The target is the HicB-like antitoxin domain-containing protein of a bacterial toxin-antitoxin system: MKTLNDYMKMSYRMEIVEDKDEGGYVVSYPDLPGCITCGKTIEDAVVNAVDAKKAWIEAALEEGIEIHEPDNLEDYLQMSSTFLHC

The starting binder is a nanobody (VHH): EVQLVESGGGVVQPGGSLRLSCAASGFTISDAPMYWYRQAAGIERELIASITKYGRPIYVDSVKGRFTISRDNSENTMYLQMNSLRAEDTGLYYCAAMDFVDSRASFYWGQGTLVTVSS

The site spans a target strand (I36, T37, C38), the loop leading into it (P33, G34, C35) and a helix carrying N48, D51, A52, A55, W56, A59 and E63. It also takes in an acidic patch (D19, D21, E22) and a loop bearing I65, E66 and H68. Residues are numbered sequentially along each chain, not by an antibody scheme. All structures here are predicted, and effects on binding are computed from their interfaces rather than measured.

Q: What does R56Y, in the binder's CDR2, do to the starting design?

A: It is predicted to be harmful. Binder R56 forms salt bridges with target D19 and D21 and lies against D19 and E22. With tyrosine there, the model cannot place the binder with confidence, so there are no new contacts to read. The likely cost is the loss of a positive charge facing the acidic patch. The start remains the best design so far.

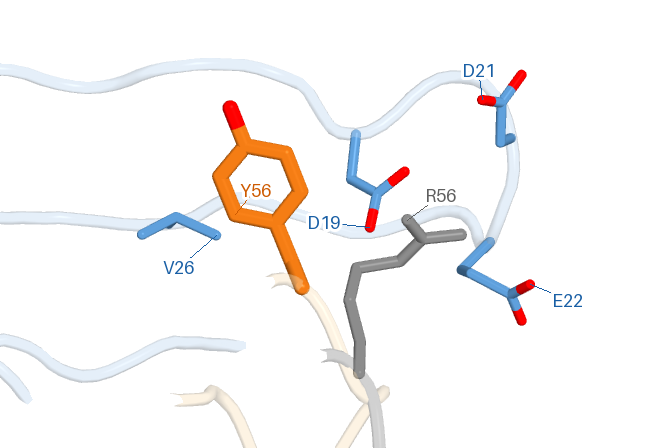
R56Y with target D19, D21, E22 and V26, showing the old side chain in gray, the new one in orange and target residues in blue. Throughout, dashed lines are the polar contacts of just the one model drawn; only those that persist from model to model count as bonds in the text.

Q: How does the design fare with F100E in CDR3?

A: The replacement is predicted to be harmless, though it brings no gain. Binder F100 only grazes target T37, N48 and D51, while glutamate makes a hydrogen bond to T37. Trading a marginal aromatic contact for a polar one appears to be an even exchange, and F100 stays.

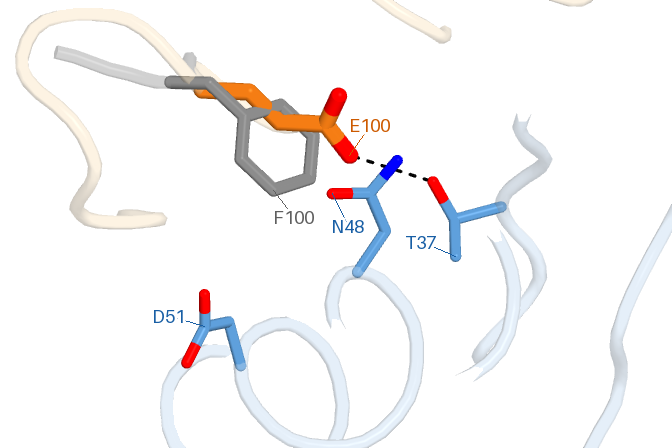
F100E with target T37, N48 and D51.

Q: What follows from A105E, also in CDR3?

A: The variant is far less likely to bind, by the model. Binder A105 rests against D51 on the target helix, and the glutamate version yields no reliable complex. A longer side chain probably crowds the helix, and its negative charge may also repel the aspartate. A105 is kept.

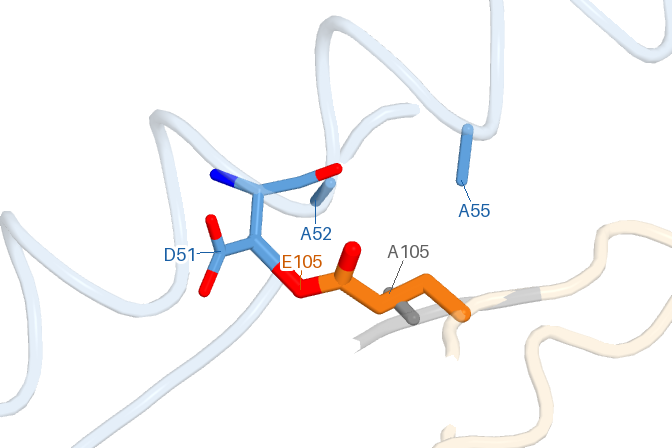
A105E beside target D51, A52 and A55.

Q: What happens when F100G removes that CDR3 side chain altogether?

A: This step is predicted to be harmful. The light contacts of binder F100 with target T37, N48 and D51 give way to an uncertain binding arrangement. Since glutamate is tolerated here, the ring itself seems dispensable. Glycine may instead make the loop too flexible, or leave nothing to reach the target. It is not adopted.

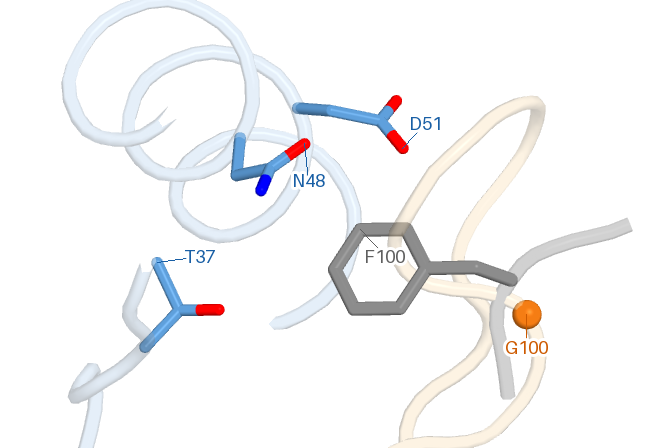
F100G with target T37, N48 and D51.

Q: How does A105N, which puts a neutral amide in CDR3, compare with the best design so far?

A: It is predicted to be very harmful. Where alanine sits against target D51, asparagine leaves the model without a dependable placement of the binder. Asparagine has no charge, so repulsion cannot explain both this result and that of A105E. Too much bulk is the simpler inference, and alanine remains.

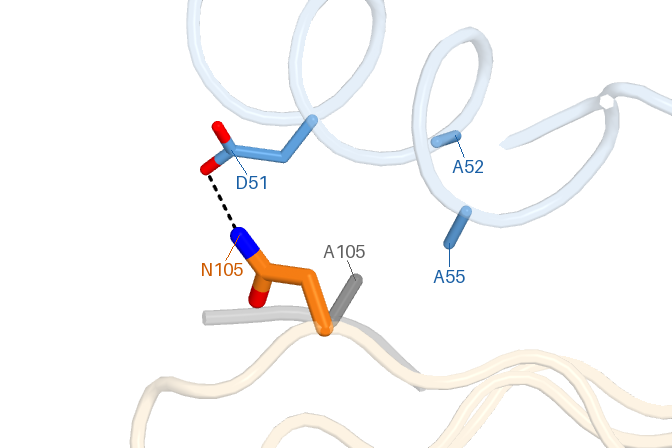
A105N beside target D51, A52 and A55.

Q: What is the effect of P33F in the binder's CDR1?

A: By the model, the design is more likely to bind. Binder P33 hardly reaches target T37, whereas phenylalanine lies along I36, T37 and C38. Elsewhere, binder Y35 gains a hydrogen bond to the backbone of target G34, and binder R56 stops packing against target D19 while keeping its salt bridges. The broad ring plausibly helps by covering strand surface that proline leaves open. P33F is carried forward in the new best design so far.

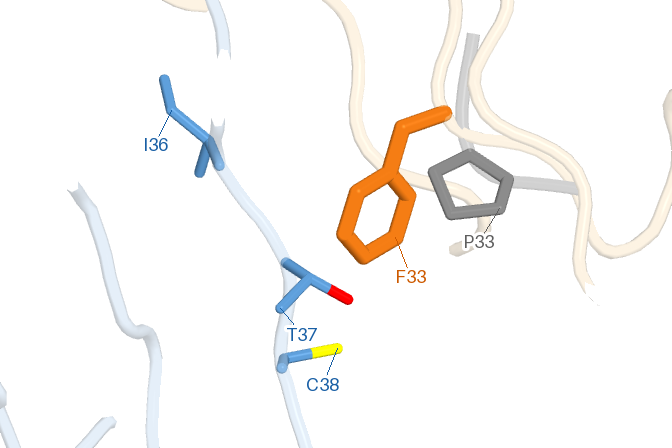
P33F with target I36, T37 and C38.

Q: F107Y adds a hydroxyl to a CDR3 ring. With what result?

A: The prediction is that it is harmful. Both rings pack against target A55, W56 and A59, although binder L47 loses its contact with target P33 in the variant. A hydroxyl may be costly to bury on this nonpolar face of the helix, or may nudge the binder out of position. F107 is retained.

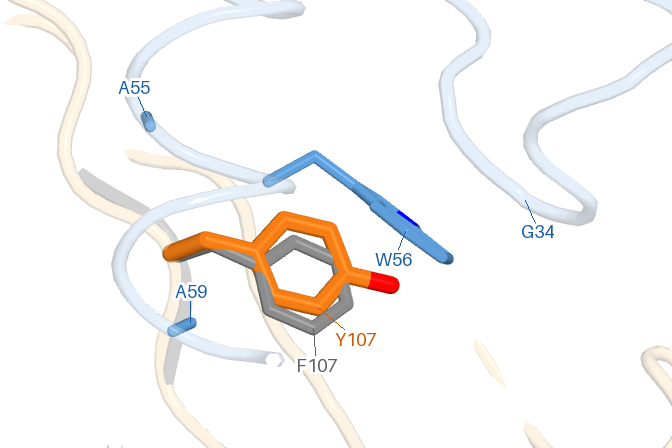
F107Y among target G34, A55, W56 and A59.

Q: What does reversing a CDR2 charge with K53D do?

A: The design is about as likely to bind as before, by the model. Either residue only brushes target C38. Binder Y54 gains a hydrogen bond to target D19 and packing against C38, while binder Y35 loses its hydrogen bond and packing with target G34, and binder L47 loses contact with target P33. These shifts may offset one another. K53 stays.

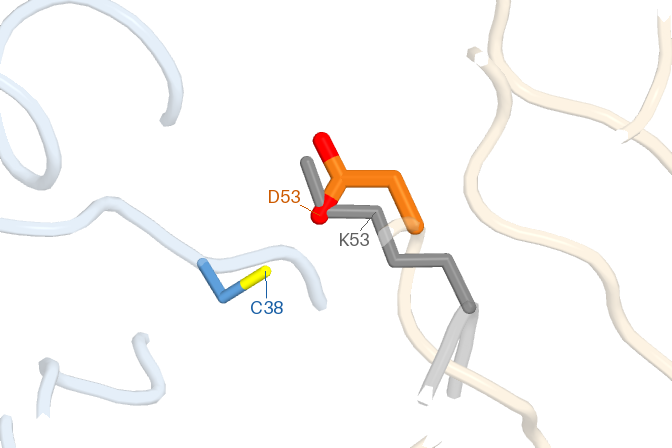
K53D near target C38.

Q: How does the larger side chain of S106Y fare in CDR3?

A: It is predicted to be harmless, with no advantage. Serine and tyrosine alike make only glancing contact with target A55, so the ring seems to find no useful surface to cover. The best design so far is unchanged.

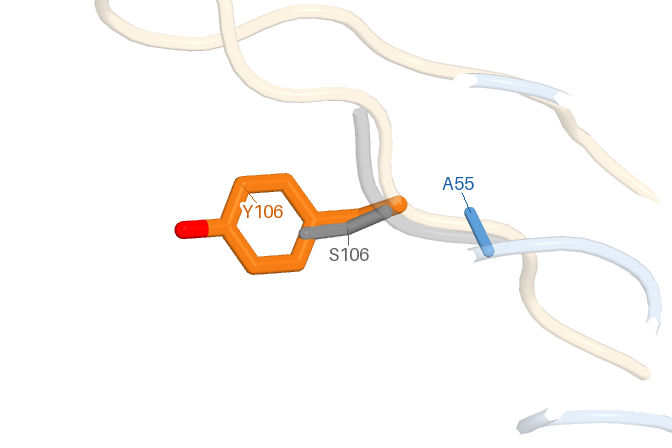
S106Y near target A55.

Q: What comes of R56E in CDR2?

A: The model makes this variant less likely to bind. Binder R56 forms salt bridges with target D19 and D21 and leans on E22. Glutamate gives these up and sets a negative charge close to D19. Together with R56Y, this suggests that the acidic patch needs a positive partner here, and R56 is kept.

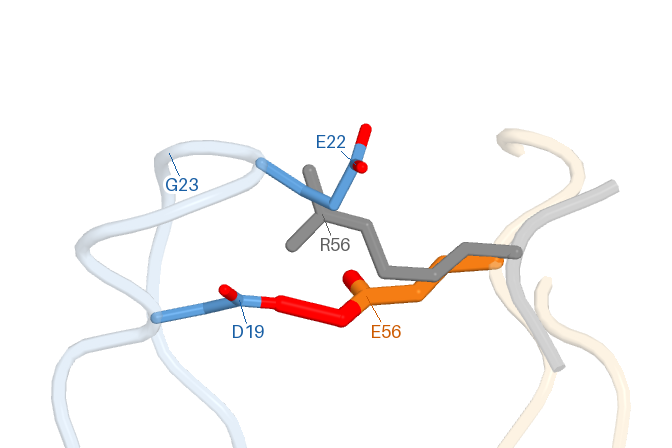
R56E with target D19, E22 and G23, the old binder laid onto the new pose.

Q: What happens with Y54S, in the same loop?

A: This replacement is predicted to be neutral. Binder Y54 packs against target E22, and serine hydrogen-bonds to that residue instead. The polar contact apparently makes up for the lost ring without improving on it, so Y54 stays.

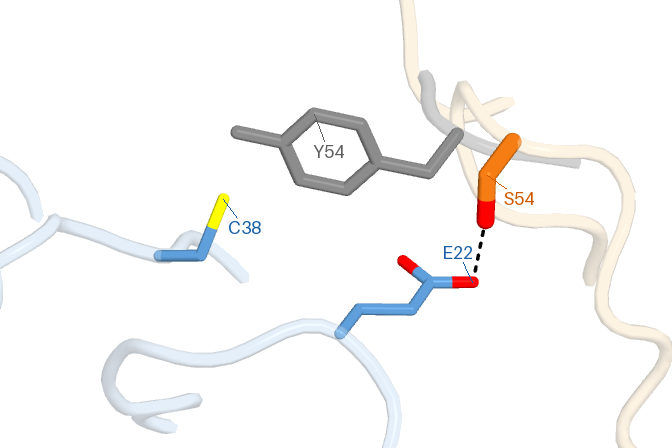
Y54S with target E22 and C38.

Q: A105G takes a methyl group out of CDR3. How does the design respond?

A: It becomes less likely to bind, by the model. In the best design so far, binder A105 packs against target D51 and also makes a backbone hydrogen bond to it. Glycine keeps only faint contact with target D51 and A55. With larger and smaller residues both faring worse, alanine seems to fill a tight space, and it may also steady the loop. It is retained.

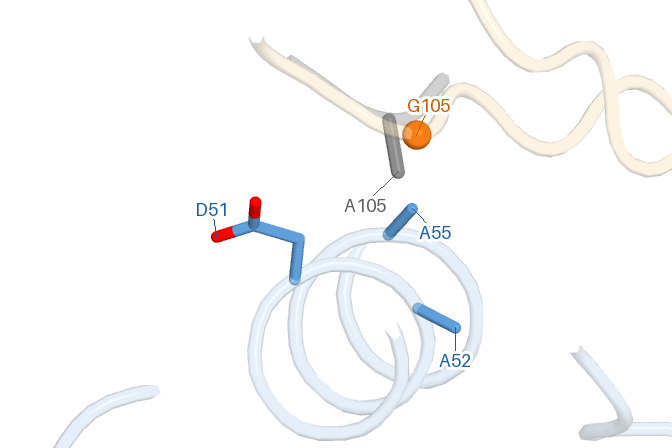
A105G beside target D51, A52 and A55.

Q: What does S103N do in CDR3?

A: The predicted likelihood of binding is essentially unchanged. Both side chains lie at the fringe of target D51, and neither engages it closely. The position probably contributes little to the interface, and S103 stays.

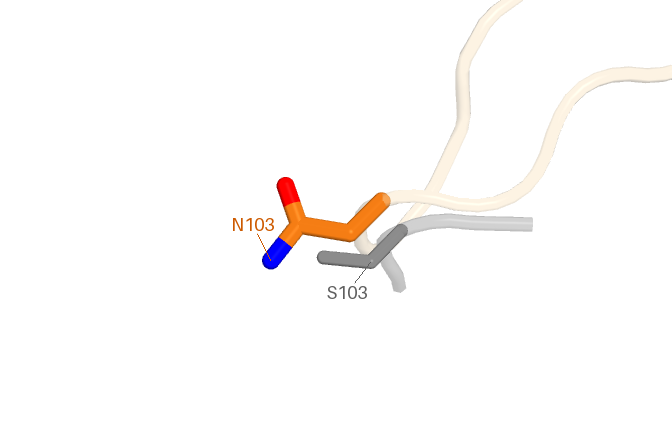
S103N, with no target residue close enough to be drawn.

Q: What is the outcome of F107D in CDR3?

A: It is predicted to be severely harmful. Binder F107 covers target A55, W56 and A59, and with aspartate no trustworthy complex emerges. A short, charged side chain is a poor match for this hydrophobic surface. Read alongside the milder loss from F107Y, the result points to a need for a large nonpolar group. F107 remains.

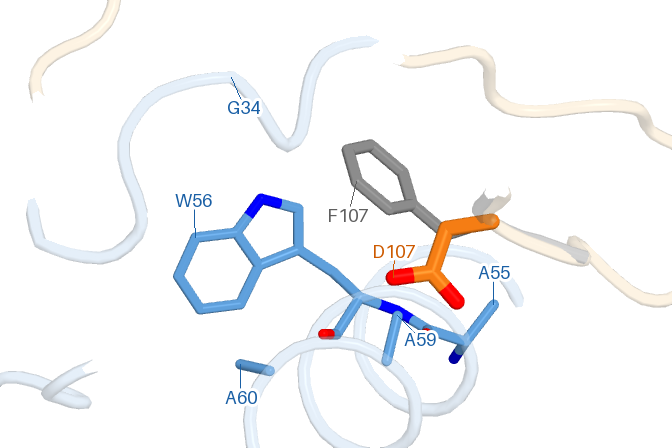
F107D with target G34, A55, W56, A59 and A60, the variant laid onto the earlier design's pose.

Q: Y35F removes a hydroxyl from a CDR1 ring. With what result?

A: The design is far more likely to bind, by the model. Binder Y35 hydrogen-bonds to the backbone of target G34 and I36 and packs against G34. Phenylalanine gives up those bonds and packs against both G34 and I36. A buried hydroxyl must shed its water, and its hydrogen bonds may not repay that cost here, while the plain ring may settle more snugly. The contacts alone do not explain so large a gain. Y35F joins P33F in the best design so far.

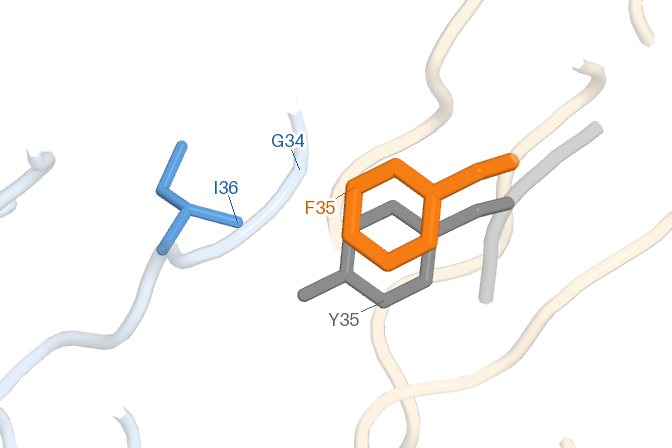
Y35F with target G34 and I36.

Q: How does F33R in CDR1 compare with that design?

A: It is predicted to be harmful. Binder F33 spans target I36, T37 and C38, but arginine packs only against I36. Binder F35 also loses its packing on target I36, although binder R56 gains a salt bridge with target E22. The flexible, charged chain seems to cover the strand less well than a ring does, and F33 is kept.

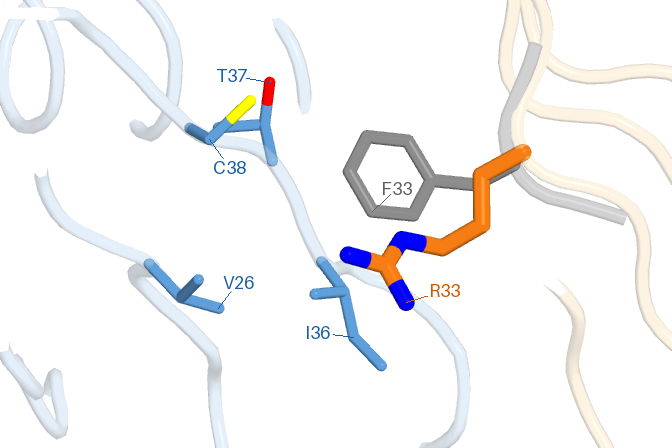
F33R with target V26, I36, T37 and C38.

The best design overall carries P33F and Y35F. Its interface is confidently predicted, and by the model it is far more likely to bind than the start.

Its sequence is: EVQLVESGGGVVQPGGSLRLSCAASGFTISDAFMFWYRQAAGIERELIASITKYGRPIYVDSVKGRFTISRDNSENTMYLQMNSLRAEDTGLYYCAAMDFVDSRASFYWGQGTLVTVSS

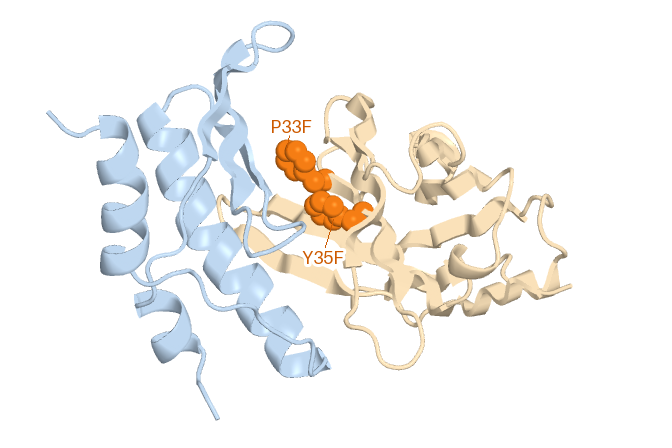
The whole final complex, with the target in pale blue, the binder in pale orange and the side chains that differ from the start as orange spheres.

The predictions favor a binder that lays nonpolar rings on this target: F33 and F35 over the stretch from target G34 to C38, and F107 on target A55, W56 and A59. They also favor a small alanine at binder position 105, close against target D51, and a positive arginine at binder position 56, paired with target D19 and D21. Binder Y37, E44, R45, L47, M98 and W109 add further modelled contacts, but no step tests them. Binder positions 53, 54, 103 and 106 each accept the replacement tried without gain, and position 100 accepts glutamate.

On the binder, the predictions argue against a ring hydroxyl at 35 or 107, aspartate at 107, proline or arginine at 33, and loss of the positive charge at 56. They also disfavor glycine at 100 or 105, and larger polar side chains at 105, where CDR3 meets the target helix.